# Reshaping a minibinder against a PfkB domain protein

Let's begin with the surface our binder covered on its target, a PfkB domain protein from Bacteroidia. An exposed β-strand edge offered backbone hydrogen bonds, and beside it lay helices bearing a mix of hydrophobic and charged side chains.

The target sequence: MKTTNEKQKTVVCYGEILWDIFPTKTKPGGAPMNVAYHLRKFGVDSRMISRVGNDEAGEKLLKLLTEWNIPIENCQIDQAYETGKVIATVLPGNEMSYSIHSPVSWDYITSGVDNDSLVSEADAFVYGSLVTRNETSRETLYQLIEKAKFNVFDINLRQPFYSPETIEYLLKKCNLLKLNESELGLIITWFSNNKFDEEASVRFLQNEFNIDEVIVTKGAEGASYYTKSISYSFPAFKVQVADTCGSGDSFLAAFLAKKFEGESPETCMIYATGLGAFVASHEGACPAYDIAKLESYIFQKQTS

The starting 77-residue minibinder: QSLAEHRENVLRILRRLARYSPDIKEEEIRITRLDDDGKSSEILRAELRRGEDGEEDIIIITITNEDGEEEEIIEYF

The predicted pose of the binder on its target:
């Protein structure tokens, strides 16, 4: 039985939904979808604004969302372009090469009154940079950003699908920024000639773009969360890595879920680092769990 | 958030981890404040140290006030 926490929070996730196609398997993917999945697991009313093709691949993605209890009425169906995909190819030396197909259905997300209302009423609006590679979805995103109460930008750079101009616009509009160490290092070079350490880089971005909150993820080194006056540095959980796909998306989801429950930043960070590690220890971005299982993982002894 | 609140929040987390800390690194939770001059200073550092051979686990929290004075709090489990 849920406590008398008066209002369920709504978080709208915008952007790509796709299939990750590996030589031996196909997995559902897309950072906004992964965030929506994990938010739903925390009891957040997570919603998707996206677009799939009129094809079997799109139908299967919508079926997955339904199975996860994520409403699909704001997932559009494109009549011209196929459902998004990323092809993973094995290179010499067991390296992986990723091809993000372009253009695909989620490049053409259109605006509409229903999407405007959903975003303006939501407690947060979550998006990344990949979806901005095409003007249609970029312009729709820019309109929705102006409607949102709380903009969450998870940068998620994917060459060659970003530009400094687009990233600058998004930085100026976000309330919470999430990025990793290498992304932070890269984007600082676009806006400053100075060499900064992590903290100085974050404070530069906060001052330059008026960003209230920044999360820097660091893999095995943990993560840091910055408000304008306080930072919180948490170590990583050590895990046997199975698949890092979706680890950062799950981190963001747990952080936001606990933030909207009114929990302390310290609690937000331990759940975020814990879920990120949990997801990294499993195949795929959306492993099955419930909160009790996650809490056992975080706060109870692991069996090897 | 006050320094006391940071301490209590971190202590609560570490108490729950103390008997079940599966694989968190020995490294520390750290909280840092940015002052008006743009200088940052650590206000809280905390770690969970595992006991050996039946000894108790230890939570160590170091709190640093604005004058740079440190207070160390040790809890045993």

The binder's first strand paired with target residues S231 and S233, its first helix lay across the target's E266, I270 and F299, and a loop reached the target's R203. Every structure and every change in binding here came from computation, with nothing measured. A script chose the replacements, and each candidate was built on, and compared with, the best design so far, which I'll call the template.

## Q1M, R30T and D35N

At the binder's tip, Q1 only grazed the target around S264. R30 paired its backbone with target S233, and loop residue D35 had no lasting contact. For this candidate, the modelled interface bound better, and it became the template.

M1 settled against target S264, T30 kept the backbone bond, and N35 stayed free. Methionine's packing or threonine's preference for strands may have helped, but their effects weren't separated.

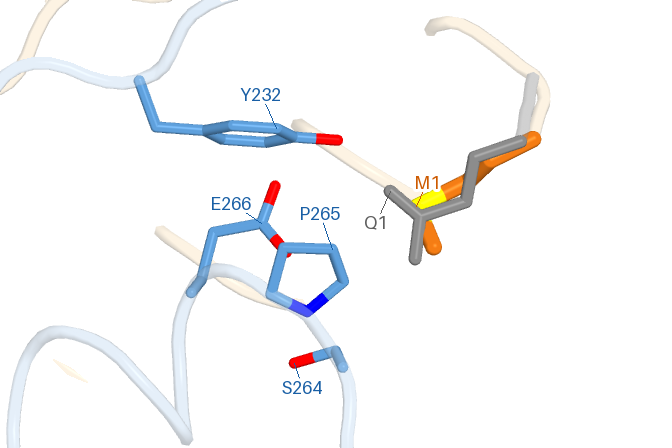
Q1M near target Y232, S264 and E266, with the old side chain gray, the new one orange and target residues blue. The close-ups each come from a single predicted structure, whose polar contacts are dashed; a bond that most other predictions lack is treated as absent in the text.

## N9Y, S21Y and L34T

The binder's helical N9 hydrogen-bonded to target E266. In its loops, S21 bonded to the backbone of target I298 and F299, while L34 lay against target R203 and S229. We expected this candidate's binding to be far weaker than the template's.

No reliable bound arrangement emerged. Perhaps the tyrosines crowded sites that had held small polar groups.

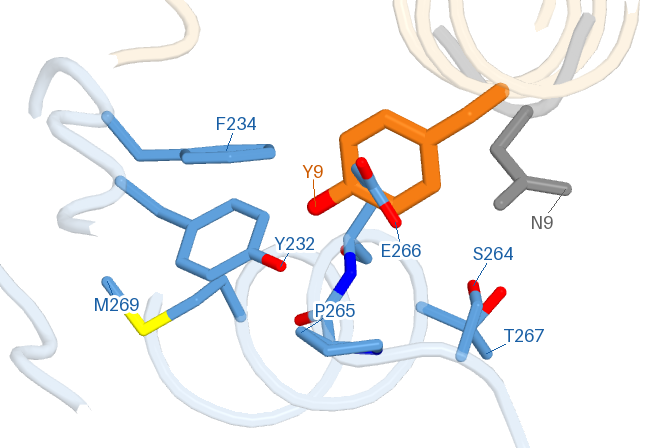
N9Y, laid onto the template's pose, near target Y232, E266 and T267.

## R19M, I31M and R33K

On the binder's first strand, I31 touched target Y232 and E266, and R33 touched target I230. Helical R19 had no regular partner. If tested, this candidate was predicted to come out behind the template.

M31 kept only Y232, while K33 and M19 merely brushed target S229 and K301, respectively. Flexible methionine may have fitted the strand less well than branched isoleucine.

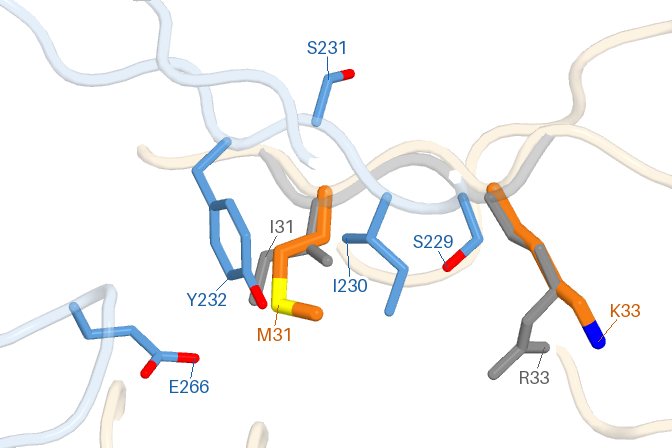
I31M and R33K beside target S229, I230, Y232 and E266.

## S21Y, I31S and L34Q

Binder S21 had bonded to the target's backbone, I31 had rested on its Y232, and L34 on its R203. These replacements gave what was computed to be a much looser binder than the template.

The complex couldn't be modelled with confidence. Trading isoleucine and leucine for polar residues plausibly removed useful hydrophobic packing.

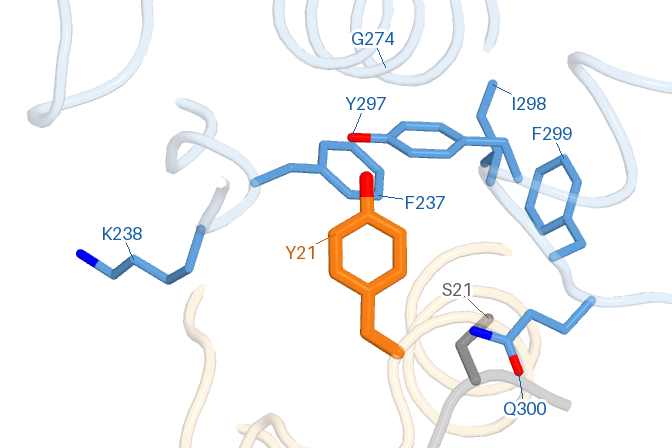
S21Y, superimposed on the template's pose, near target F237, I298 and F299.

## R16K, S21T and E26H

The binder's helical R16 lay on target F299, S21 bonded to the backbone there, and strand residue E26 made no stable contact. This candidate's computed affinity held about steady, and the template stayed.

K16 still covered F299, suggesting that either long side chain could serve. T21 only skimmed target I298, so serine's hydrogen bonds appeared dispensable here. H26 found no partner.

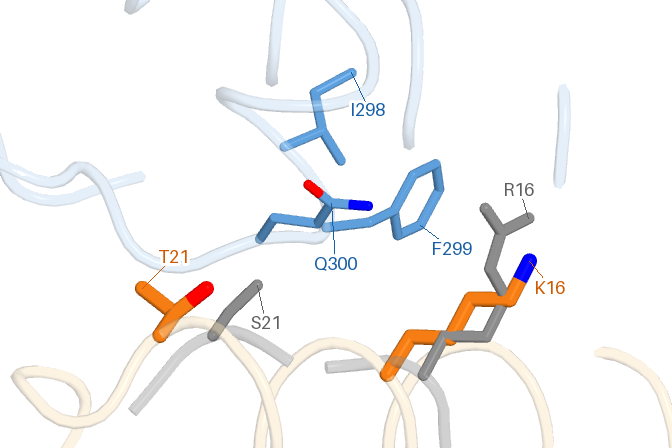
S21T and R16K beside target I298, F299 and Q300.

## H6A, I24L and T30W

The binder's helical H6 touched target Y232 and hydrogen-bonded to E266. Loop residue I24 met target F237, and T30 paired with target S233. Predicted affinity went down sharply.

A6 scarcely reached E266, L24 lost contact, and binder N9 also lost its bond to E266. Those losses probably outweighed new packing by W30 on target S233 and M1 on target Y232.

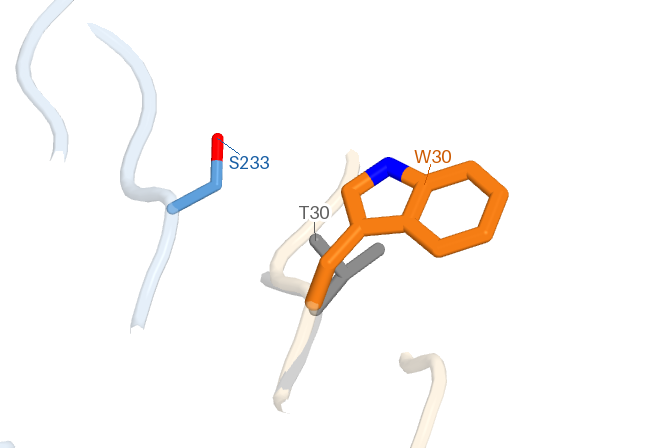
T30W next to target S233.

## H6F, R16Q and I43W

Binder H6 had engaged target Y232 and E266, R16 had covered target F299, and I43, on the second strand, had grazed target I230. The modelled interface bound far worse.

There was no dependable placement to inspect. Phenylalanine cannot supply histidine's hydrogen bond, which offered one possible explanation.

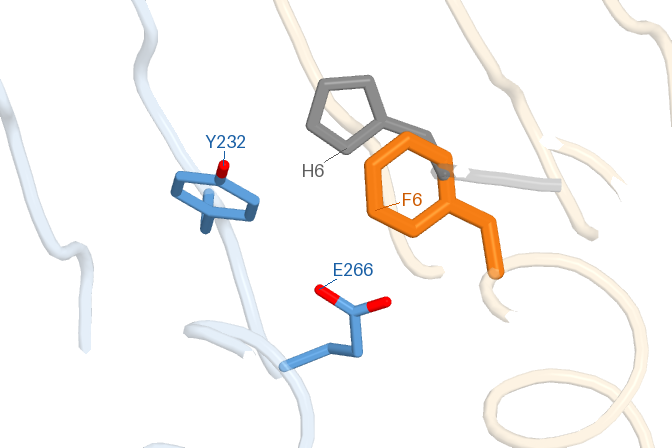
H6F beside target Y232 and E266.

## I13V, S21Y and I29L

The binder's helical I13 sat against target E266 and I270, S21 bonded to the target's backbone, and strand residue I29 rested on target F234. We expected much weaker binding than the template's.

V13 now touched F234 and I270, L29 retained F234, and Y21 lay against target F237 and V239. Accommodating tyrosine may have shifted the binder unfavorably.

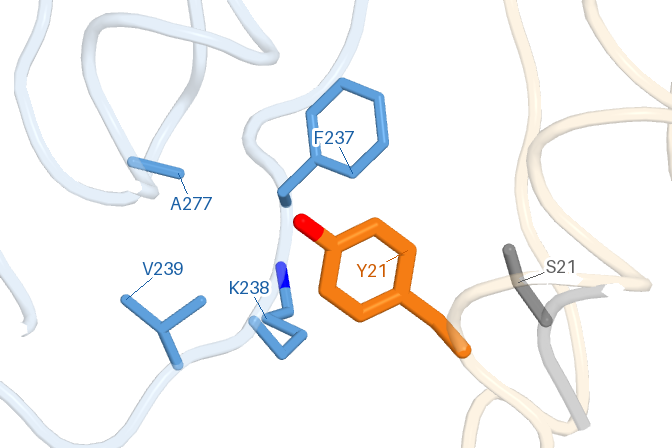
S21Y near target F237 and V239, with the old binder laid onto the new pose.

## E26K, I31L and L34K

Binder E26 was unengaged, I31 touched target Y232 and E266, and L34 touched target R203 and S229. In a test, this candidate was expected to finish far behind the template.

K26 stayed free, L31 kept only Y232, and binder R33 let go of target I230. K34 preserved leucine's contacts, but its positive charge beside R203 may have been costly.

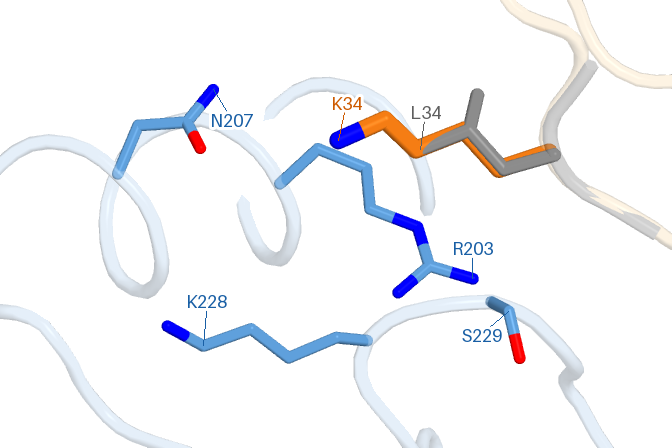
L34K beside target R203, K228 and S229.

## H6E, N9V and I24V

Binder H6 and N9 both hydrogen-bonded to target E266, while I24 leaned on target F237. Evaluating these replacements gave a binder predicted to be far looser than the template.

E6 placed a negative charge close to E266, V9 just brushed target T267, and V24 moved to target K238. Repulsion and lost hydrogen bonds were the likely causes.

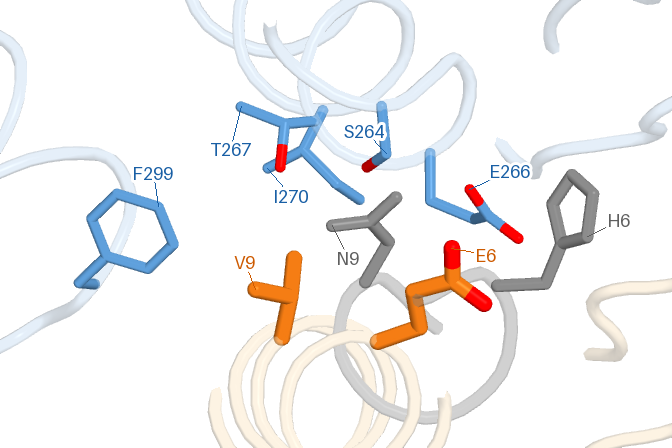
N9V and H6E near target E266 and T267, with the old binder laid onto the new pose.

## E27Y, S41A and A46L

E27 sat on the binder's first strand, with S41 and A46 on its second, and none consistently touched the target. The computed affinity improved, and this candidate became the template.

Y27 packed against target P235, as aromatic rings often do with proline. A41 and L46 remained out of contact. Binder L34 gained target E199, Y226 and I230, while R33 released I230. Both the new ring and a subtle resettling of the binder could have contributed.

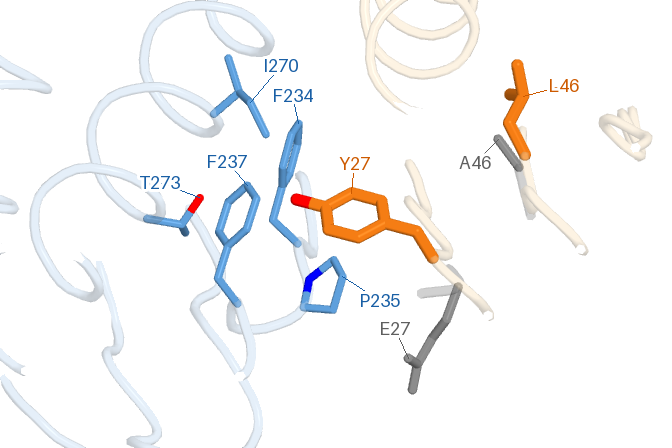
E27Y and A46L with target F234, P235 and F237.

## H6P, I31V and L34V

Binder H6 and I31 both met target Y232 and E266, and L34 now nestled among target residues including R203, Y226 and I230. This interface was predicted to bind far worse.

No trustworthy complex was found. Proline may have disturbed the helix, and the shorter valines may have left gaps.

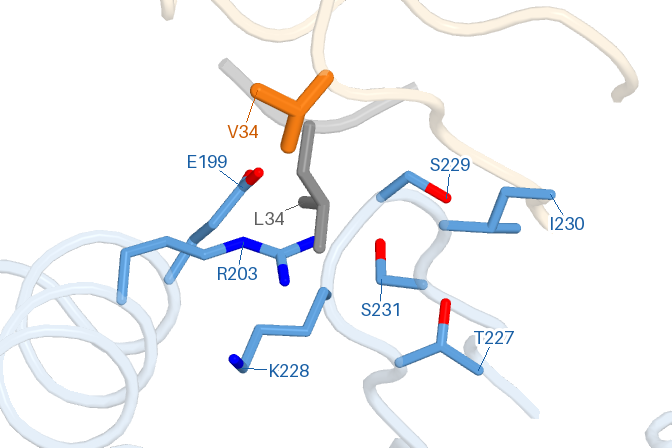
L34V among target E199, R203, S229 and I230.

## H6S, E42V and E56Q

Binder H6 touched target I230 and Y232 and bonded to E266. Neither E42, on the second strand, nor loop residue E56 had a regular target partner. We expected binding on par with the template's, and the template was retained.

S6 kept the E266 bond, while V42 and Q56 stayed free. Packing shifted elsewhere, with binder I31 losing E266, for instance, and M1 gaining target P265. At position 6, the hydrogen bond seemed more important than the ring.

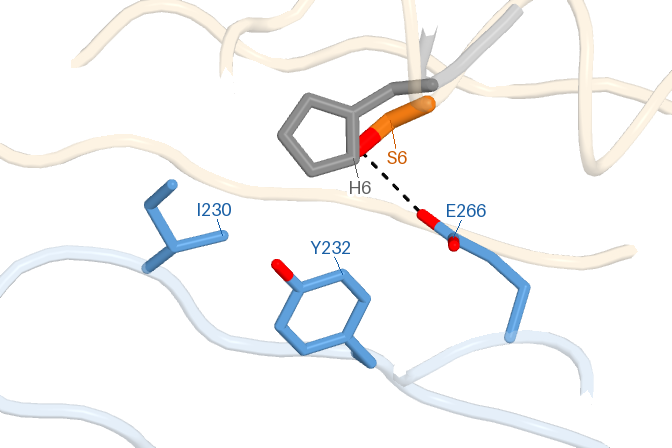
H6S beside target I230, Y232 and E266.

## R16I, Y27W and L34E

Binder R16 lay on target F299, Y27 on target P235, and L34 in the site lined by target E199 and R203. The modelled affinity declined steeply.

The binder's placement was too uncertain to read contacts. Putting glutamate into leucine's packed site, near acidic E199, was one plausible problem.

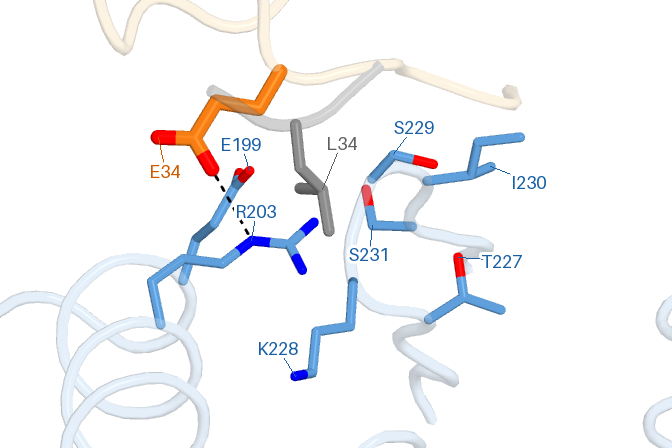
L34E among target E199, R203 and I230.

## N9S, P22K and I29W

Binder N9 bonded to target E266, I29 touched target F234, and loop residue P22 had no persistent contact. Predicted affinity went down a long way.

Yet S9 bonded to target S264 and E266, K22 grazed target Q302, and W29 spread across target F234, P235, E266 and I270. Meanwhile, binder I24 lost target F237, and L34 lost target E199 and Y226. The bulky tryptophan may have won its contacts by displacing others.

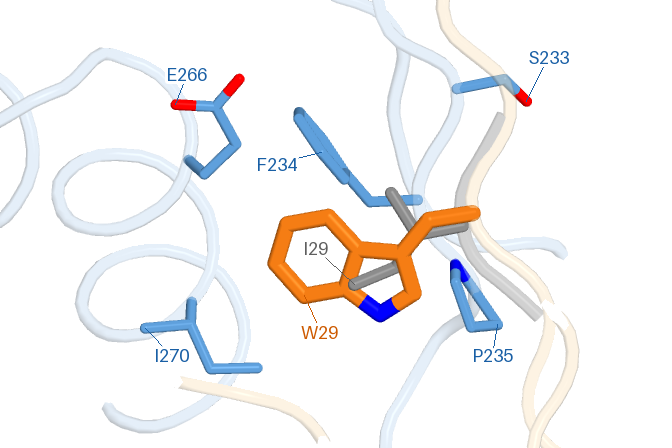
I29W against target F234, P235, E266 and I270.

## R15L, Y27L and T30R

The binder's helical R15 was unengaged, Y27 rested on target P235, and T30 paired with target S233. If tested, this candidate was predicted to trail the template.

L15 stayed free, L27 still touched P235, and R30 kept the backbone bond and added packing on S233. However, binder L34 lost target E199, Y226 and I230, suggesting that changes along the strand had unsettled the adjoining loop.

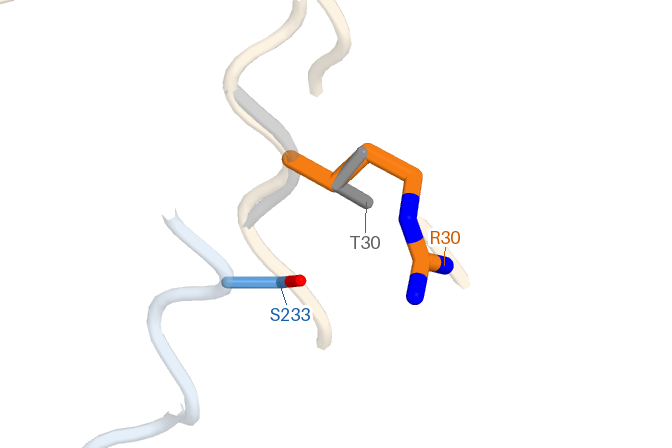
T30R next to target S233.

## The design with Q1M, E27Y, R30T, D35N, S41A and A46L

The best design overall carried these replacements: MSLAEHRENVLRILRRLARYSPDIKEYEITITRLNDDGKSAEILRLELRRGEDGEEDIIIITITNEDGEEEEIIEYF

It was predicted to bind far better than the starting design, and its interface was modelled with confidence.

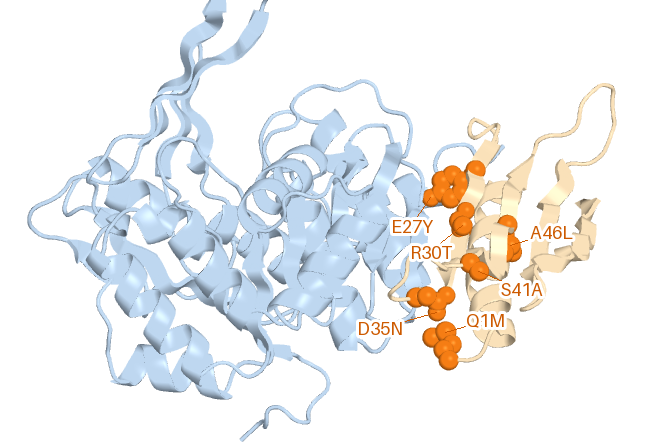
The final complex, with the target pale blue, the binder pale orange and side chains that differ from the start as orange spheres.

So what did this target want? Because replacements came in groups, each preference remained an inference. The predictions favored a binder strand paired through positions 30 and 32 with target S233 and S231, with threonine at 30, isoleucines at 29 and 31, and tyrosine at 27 against target P235. In the flanking loops, they favored I24 on target F237 and leucine at 34 beside target R203.

On the binder's helix, they favored hydrogen-bond donors at 6 and 9 facing target E266, with histidine or serine at 6 and asparagine at 9. They also favored isoleucine at 13 and arginine or lysine at 16, while L17 and Y20 covered target F299 and were never varied.

They argued against negative charge at binder position 6, proline within the helix, tyrosine at 21, tryptophan at 29, and shorter, polar or charged residues at 34. Above all, they favored new contacts that left the rest of the interface well seated.